Mutations in an antibody Fv modelled against a YdaS/YdaT antitoxin

The starting design was an antibody Fv that sat across a helix-and-loop surface of the YdaS/YdaT antitoxin from Pseudovibrio. Nothing here was made or assayed, and all structures and binding effects are predictions.

Target: MLRVMTDAKQVLQSLGREAVKSALGVKQSAIYAAEGKGVFPAAWFDALDNMGASQGVSVPRTLFNWKHASEDGEERRDDTPL

Starting design: VH: DVQLQESGPSLVKPSQTLSLTCSVTGDTSNIYLWSWIRKFPGNRLEYMGYVNNKGNTIYNPSLKSRISITRDTSKNQYYLDLNSVTTEDTATYYCANGDLEYWGQGTLVTVSA VL: DIVLTQSPATLSVTPGNSVSLSCRASQSVVSFLHWYQQKSHESPRLLIKYATERMSGIPSRFSGSGSGTDFTLSINSVETEDFGMYFCQQDLVEPDTFGGGTKLEIK

Here is the predicted structure of the unmutated complex.
Amino acid sequence: MLRVMTDAKQVLQSLGREAVKSALGVKQSAIYAAEGKGVFPAAWFDALDNMGASQGVSVPRTLFNWKHASEDGEERRDDTPL
Amino acid sequence: DVQLQESGPSLVKPSQTLSLTCSVTGDTSNIYLWSWIRKFPGNRLEYMGYVNNKGNTIYNPSLKSRISITRDTSKNQYYLDLNSVTTEDTATYYCANGDLEYWGQGTLVTVSA
Amino acid sequence: DIVLTQSPATLSVTPGNSVSLSCRASQSVVSFLHWYQQKSHESPRLLIKYATERMSGIPSRFSGSGSGTDFTLSINSVETEDFGMYFCQQDLVEPDTFGGGTKLEIK
């Protein structure tokens, strides 16, 4: 029943960029950075998965950067959006 | 429409904590980030940081160990605490939404012995 | 930090003339560059977001252009209510930063 998304851009288009920003509590630049990298911060998984489920959309786990989930990781903003 | 207003002391002594409140009225349904900005004498603006509706914060690294931004959703209030102030913290302080579209009126805080 | 350099620092103009204000970023901010007006004793007013998107209620004589590192705010036929400070701001890279401002004053 769920429509499976294949890349970060498709996920953002399907869920709605403004709705994603609001649900995550982040600035548009964080959304832009994730789209450019083609991968979401792992900390976003629960929110995006829940949004997808409510809209009949499957957000693949492969679109998340599980290696950068640590708060002590890289100092770049787009890797640890908070 | 939404309105923001800063309140707090206008004079703080060096080494004390500067504490300000931002009171928000009106329709906040599309607002999910709450920011503090300050303007120094000489027209230099500095973005201080924000708190979101989940309580997560982002702070300017220049203020990292001294700044705290918090919220009380039951009162529609957001707070700035800046610790260990010096005269260099004298500025007009503004609260604003995340897109910096809605700003409070600003409050001048002078740090002086 | 991304440094935004605004020029000129002061621009004296006779009402009716057109002006351009420059904002240059030390590295690309793509289009995450916003323009504000601040008059004496007032809060900043957002004029243009994302380099080119004029906010509702802002007169059409204001326009923004540019991307990457070079941005321009244009005011066609300056009116007396336009005098004041103009700031650019970027929010692509944390921390958000502001330019030093351009003062637009009557000649």

Numbering is sequential along each chain. Antibody residues are marked heavy or light, and unmarked residues belong to the target. Target Lys27, in a loop, lay against heavy Leu33 and Tyr50, hydrogen-bonded to heavy Tyr47 and formed a salt bridge with light Asp96. The light chain also covered target Gln28, Ser29 and Tyr32 on the adjoining helix. Each round was compared with the template, the best design up to that point.

Round 1. Light F32P + light E94W changed a CDR-L1 phenylalanine resting on target Gln28, Ser29 and Tyr32, and a CDR-L3 glutamate without a steady contact. The predicted effect was positive, and both mutations entered the template. The pose shifted, with light Pro32 against target Tyr32 and light Trp94 against Lys27. The heavy Gly98 backbone gained a hydrogen bond to Lys27, and heavy Asp99 a salt bridge to Lys21. Tryptophan may have helped by covering the lysine's hydrocarbon stem.

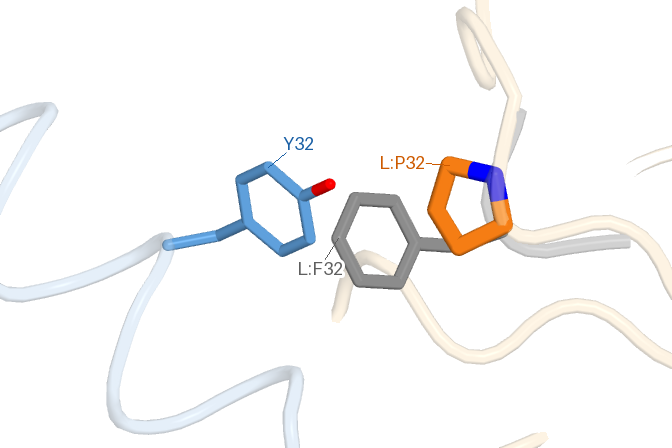
Light F32P beside target Tyr32, with the earlier binder superposed on the new pose (old side chain gray, new orange, target blue). In every panel, a dashed line is a polar contact in that particular model; the description keeps to bonds found in a majority of the models.

Round 2. Heavy Y50I + light Y50W replaced a CDR-H2 tyrosine that lay on Lys27 and hydrogen-bonded to its backbone, and a CDR-L2 tyrosine bonded to Glu18 and Gln28. Predicted affinity was lower. The replacements still touched Lys27 and Gln28, respectively, but those hydrogen bonds vanished and heavy Asn52 left Gly25. Losing the heavy-chain ring or the light-chain hydroxyl could have been responsible.

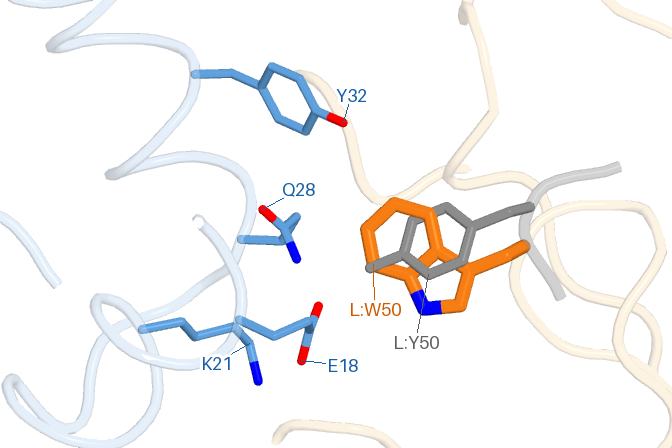
Light Y50W with target Glu18, Lys21, Gln28 and Tyr32.

Round 3. Heavy L33F + light W94D altered the CDR-H1 leucine lying along Gly25, Val26 and Lys27, and the tryptophan on Lys27. The variant was inferior by the score. In a shifted pose, heavy Phe33 kept the leucine's partners, while light Asp94 hydrogen-bonded to Ser29 and left Lys27. Heavy Asn52 and Gly98 lost their hydrogen bonds. The new polar contact apparently did not compensate for these losses.

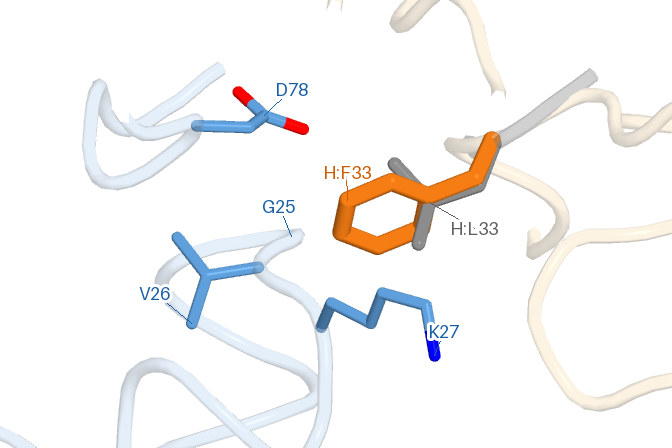
Heavy L33F with target Gly25, Val26, Lys27 and Asp78, the earlier binder superposed on the new pose.

Round 4. Heavy G98D + light D91K changed the CDR-H3 glycine whose backbone bonded to Lys27, and a CDR-L3 aspartate that by then paired with the same lysine and touched Gln28. A large predicted loss followed, and the complex could not be modelled reliably. The added lysine may have repelled Lys27, or the glycine's position may have lacked room for a side chain.

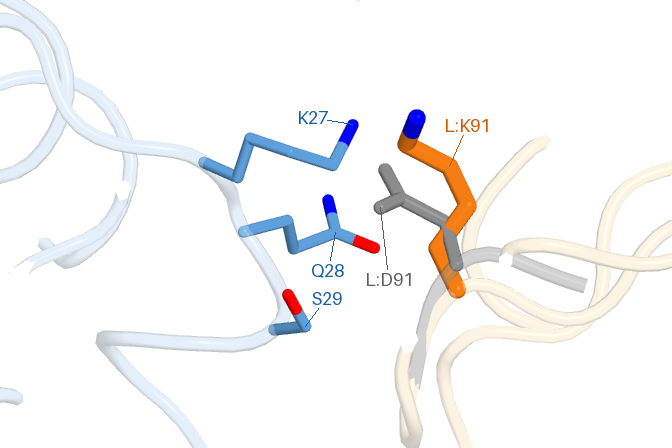
Light D91K with target Lys27, Gln28 and Ser29.

Round 5. Heavy Y32F + heavy Y50H involved a CDR-H1 tyrosine touching Ser22 and the CDR-H2 tyrosine on Lys27. The pair was computed to be strongly unfavorable, leaving the pose uncertain. The smaller, more polar histidine may have covered the lysine poorly, although its effect was not isolated.

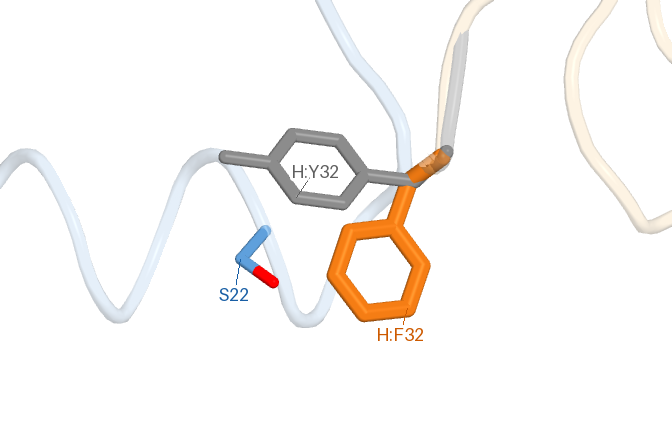
Heavy Y32F near target Ser22, the variant superposed on the earlier pose.

Round 6. Light V93A + light D96Y replaced a CDR-L3 valine that grazed Ser29 and the aspartate paired with Lys27. Predicted affinity was much lower, and no dependable pose emerged. Removing the carboxylate probably deprived the enclosed lysine of an important countercharge.

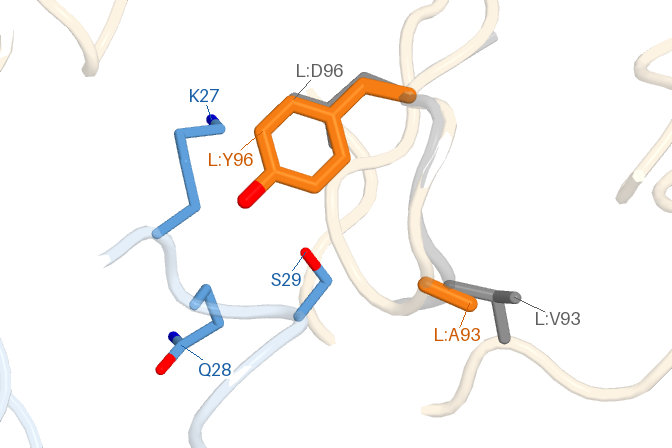
Light V93A + light D96Y with target Lys27, Gln28 and Ser29, the variant superposed on the earlier pose.

Round 7. Heavy Y50F + light L92I removed the hydroxyl bonded to the Lys27 backbone and reshaped a CDR-L3 leucine resting on target Tyr32. The result was superior by the score and became the template. Heavy Phe50 stayed on Lys27 and light Ile92 on target Tyr32. The hydroxyl thus seemed dispensable when the ring remained, but the contacts did not explain the gain.

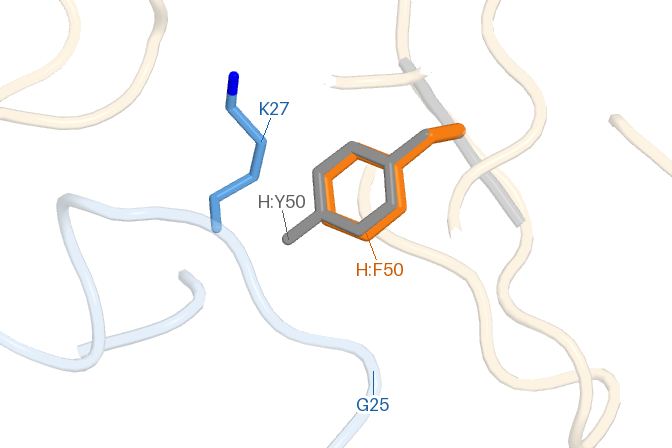
Heavy Y50F with target Gly25 and Lys27, the earlier binder superposed on the new pose.

Round 8. Light I92L + light W94E restored the starting residues at positions touching, respectively, target Tyr32 and target Lys27 and Pro81. The predicted effect was strongly negative. Light Leu92 kept its partner, whereas light Glu94 hydrogen-bonded to Ser29 and gave up both tryptophan contacts. As in round 3, an acid seemed a poor substitute for a broad ring, despite the nearby positive charge.

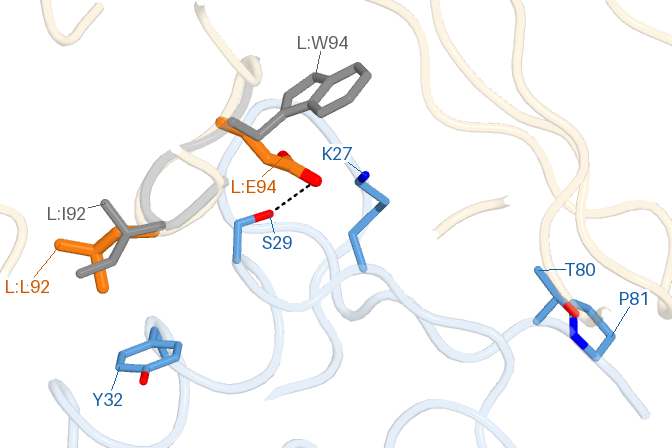
Light I92L + light W94E with target Lys27, Ser29, Tyr32, Thr80 and Pro81.

Round 9. Heavy N56Y + light D96F put rings in place of a CDR-H2 asparagine with no consistent contact and the aspartate paired with Lys27. This was computed to be highly unfavorable, with no trustworthy placement of the antibody. Loss of the salt bridge, shared with round 6, was the likelier cause.

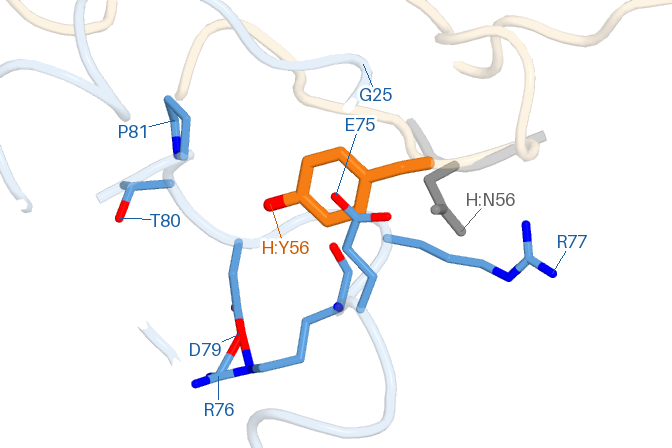
Heavy N56Y with target Gly25, Glu75, Arg76, Arg77, Asp79, Thr80 and Pro81, the variant superposed on the earlier pose.

Round 10. Light P32I + light V93P changed the proline against target Gln28 and Tyr32 and the valine brushing Ser29. The outcome was a predicted loss. Neither new residue held a steady contact, and the hydrogen bonds from heavy Gly98 to Lys27 and from light Tyr50 to Gln28 disappeared. Moving a rigid proline from one loop to another may have disturbed the shape of both.

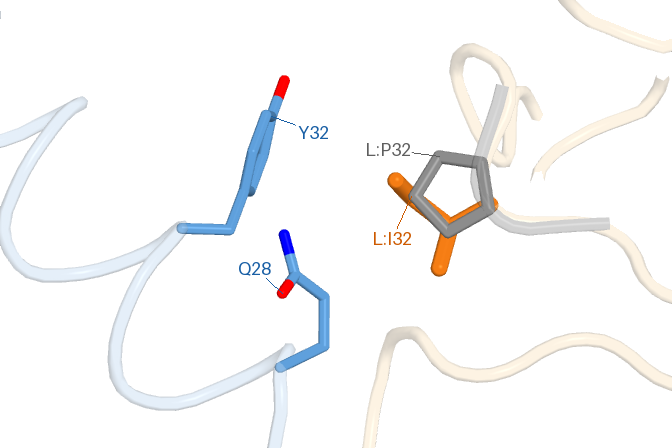
Light P32I with target Gln28 and Tyr32.

Round 11. Heavy F50M + light D96L replaced the ring lying on Lys27 and the aspartate balancing its charge. The variant was far inferior by the score, and its pose was unresolved. Aliphatic and aromatic replacements of light Asp96 had now fared alike, suggesting a need for the charge, although each came with another mutation.

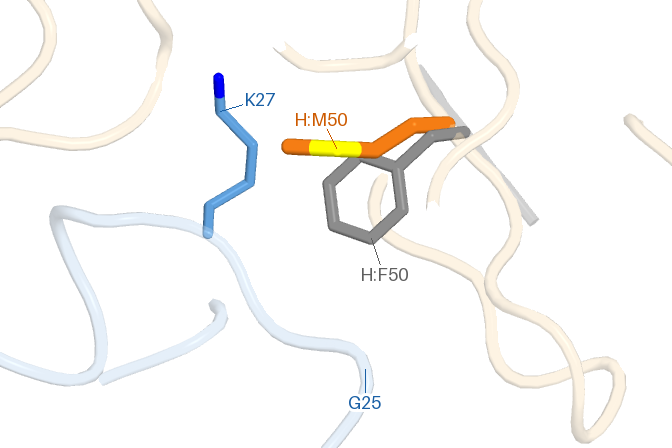
Heavy F50M with target Gly25 and Lys27, the variant superposed on the earlier pose.

Round 12. Heavy I58V + light I92L shortened a CDR-H2 residue touching Pro81 and returned leucine to the position on target Tyr32. Predicted affinity was essentially unchanged, and the template was kept. Heavy Val58 lost Pro81, while light Leu92 retained its contact. Unless the effects cancelled, both mutations were nearly neutral, pointing to W94E as the main cause of the loss in round 8.

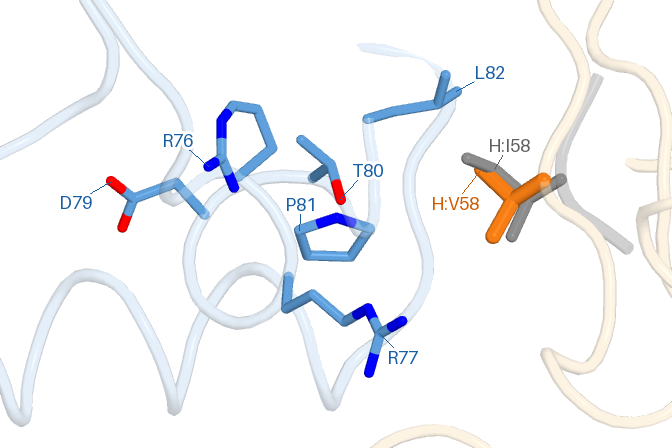
Heavy I58V with target Arg76, Arg77, Asp79, Thr80, Pro81 and Leu82.

Round 13. Heavy L33R + light D91E changed the leucine on Gly25 and Lys27, and the aspartate that paired with Lys27, touched Gln28 and made a backbone hydrogen bond with Ser29. The predicted effect was sharply negative, and no credible pose was obtained. Arginine may have repelled Lys27, or the longer glutamate may have fitted poorly.

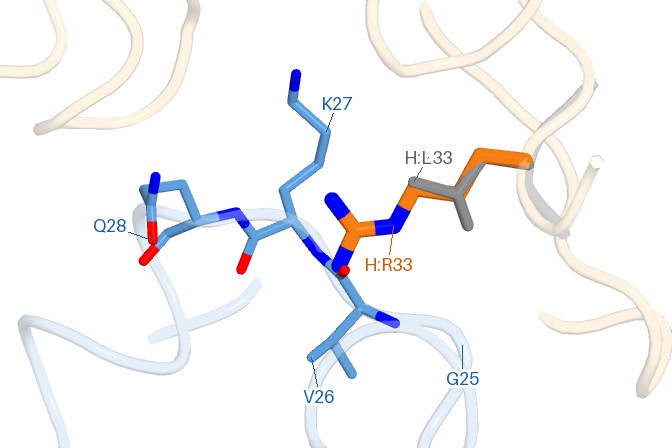
Heavy L33R with target Gly25, Val26, Lys27 and Gln28, the variant superposed on the earlier pose.

Round 14. Heavy L33I + light P32Q altered that same leucine and the proline against target Gln28 and Tyr32. Predicted affinity was far lower, with the binding mode left in doubt. Branching near the heavy-chain backbone may have crowded the target loop, or CDR-L1 may have needed its proline, as round 10 suggested.

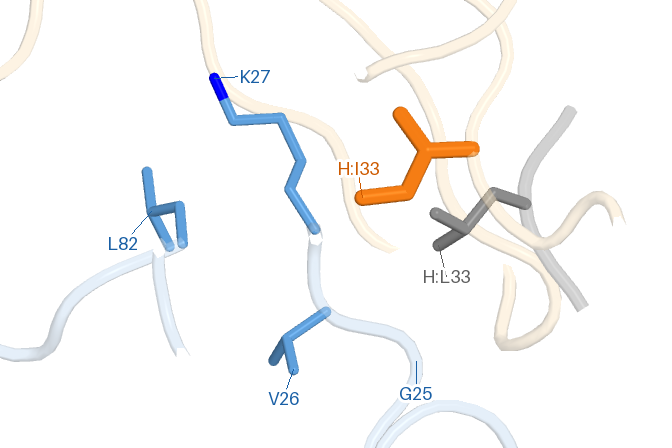
Heavy L33I with target Gly25, Val26, Lys27 and Leu82.

Round 15. Heavy L33Q + light V30R replaced the leucine on Gly25 and Lys27 and a CDR-L1 valine that had lost its contact with target Tyr32 in round 1. The pair gave a predicted gain and was retained. Heavy Gln33 stayed against Lys27 and hydrogen-bonded to the Gly25 backbone, a bond that heavy Asn52 lost. Light Arg30 lay on target Tyr32 and formed a salt bridge with Glu35. Together these contacts apparently outweighed the arginine's closeness to the like-charged Arg17 and the departure of heavy Tyr32 from Lys21 and Ser22.

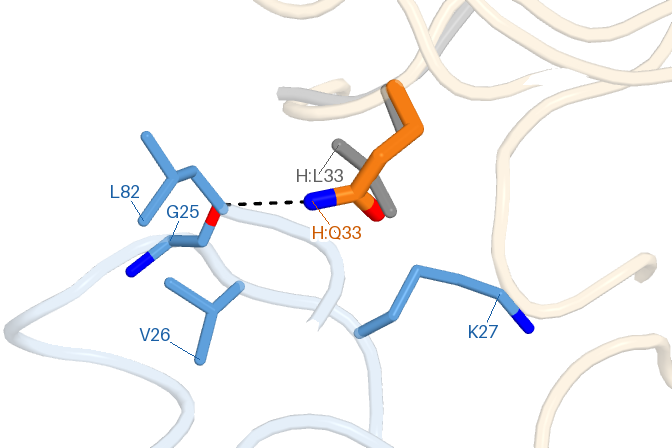
Heavy L33Q with target Gly25, Val26, Lys27 and Leu82, the earlier binder superposed on the new pose.

The best design came from round 15 and carried heavy L33Q + Y50F and light V30R + F32P + L92I + E94W. It was far superior to the start by the score, and its interface was predicted with moderate confidence.

Final design: VH: DVQLQESGPSLVKPSQTLSLTCSVTGDTSNIYQWSWIRKFPGNRLEYMGFVNNKGNTIYNPSLKSRISITRDTSKNQYYLDLNSVTTEDTATYYCANGDLEYWGQGTLVTVSA VL: DIVLTQSPATLSVTPGNSVSLSCRASQSVRSPLHWYQQKSHESPRLLIKYATERMSGIPSRFSGSGSGTDFTLSINSVETEDFGMYFCQQDIVWPDTFGGGTKLEIK

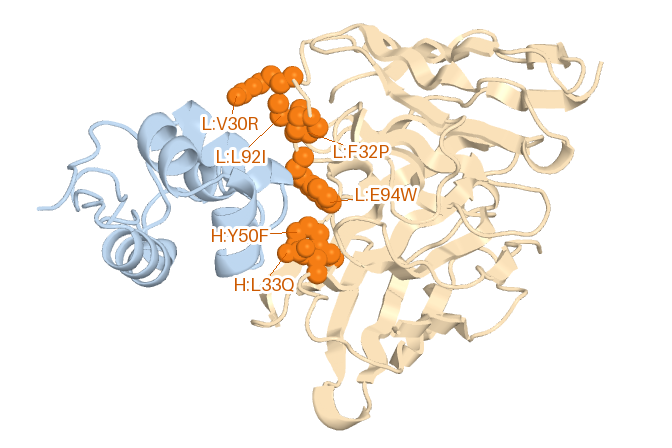
The final complex, with the target pale blue, the binder pale orange and side chains differing from the start as orange spheres.

The predictions favored enclosing target Lys27 with a countercharge from light Asp96, broad rings from heavy Phe50 and light Trp94, and a neutral, unbranched heavy Gln33 that also bonded to the target backbone. Along the adjoining helix they favored compact light Pro32, isoleucine or leucine at light 92, and light Arg30 reaching Glu35. Light Asp91 against Gln28 and Ser29, light Tyr50 bonded to Glu18 and Gln28, and heavy Asp99 paired with Lys21 completed the main contacts. With the caution that all mutations were tried in pairs, the predictions argued against removing the charge at light 96, putting an acid at light 94, replacing light Pro32 or adding positive charge beside Lys27.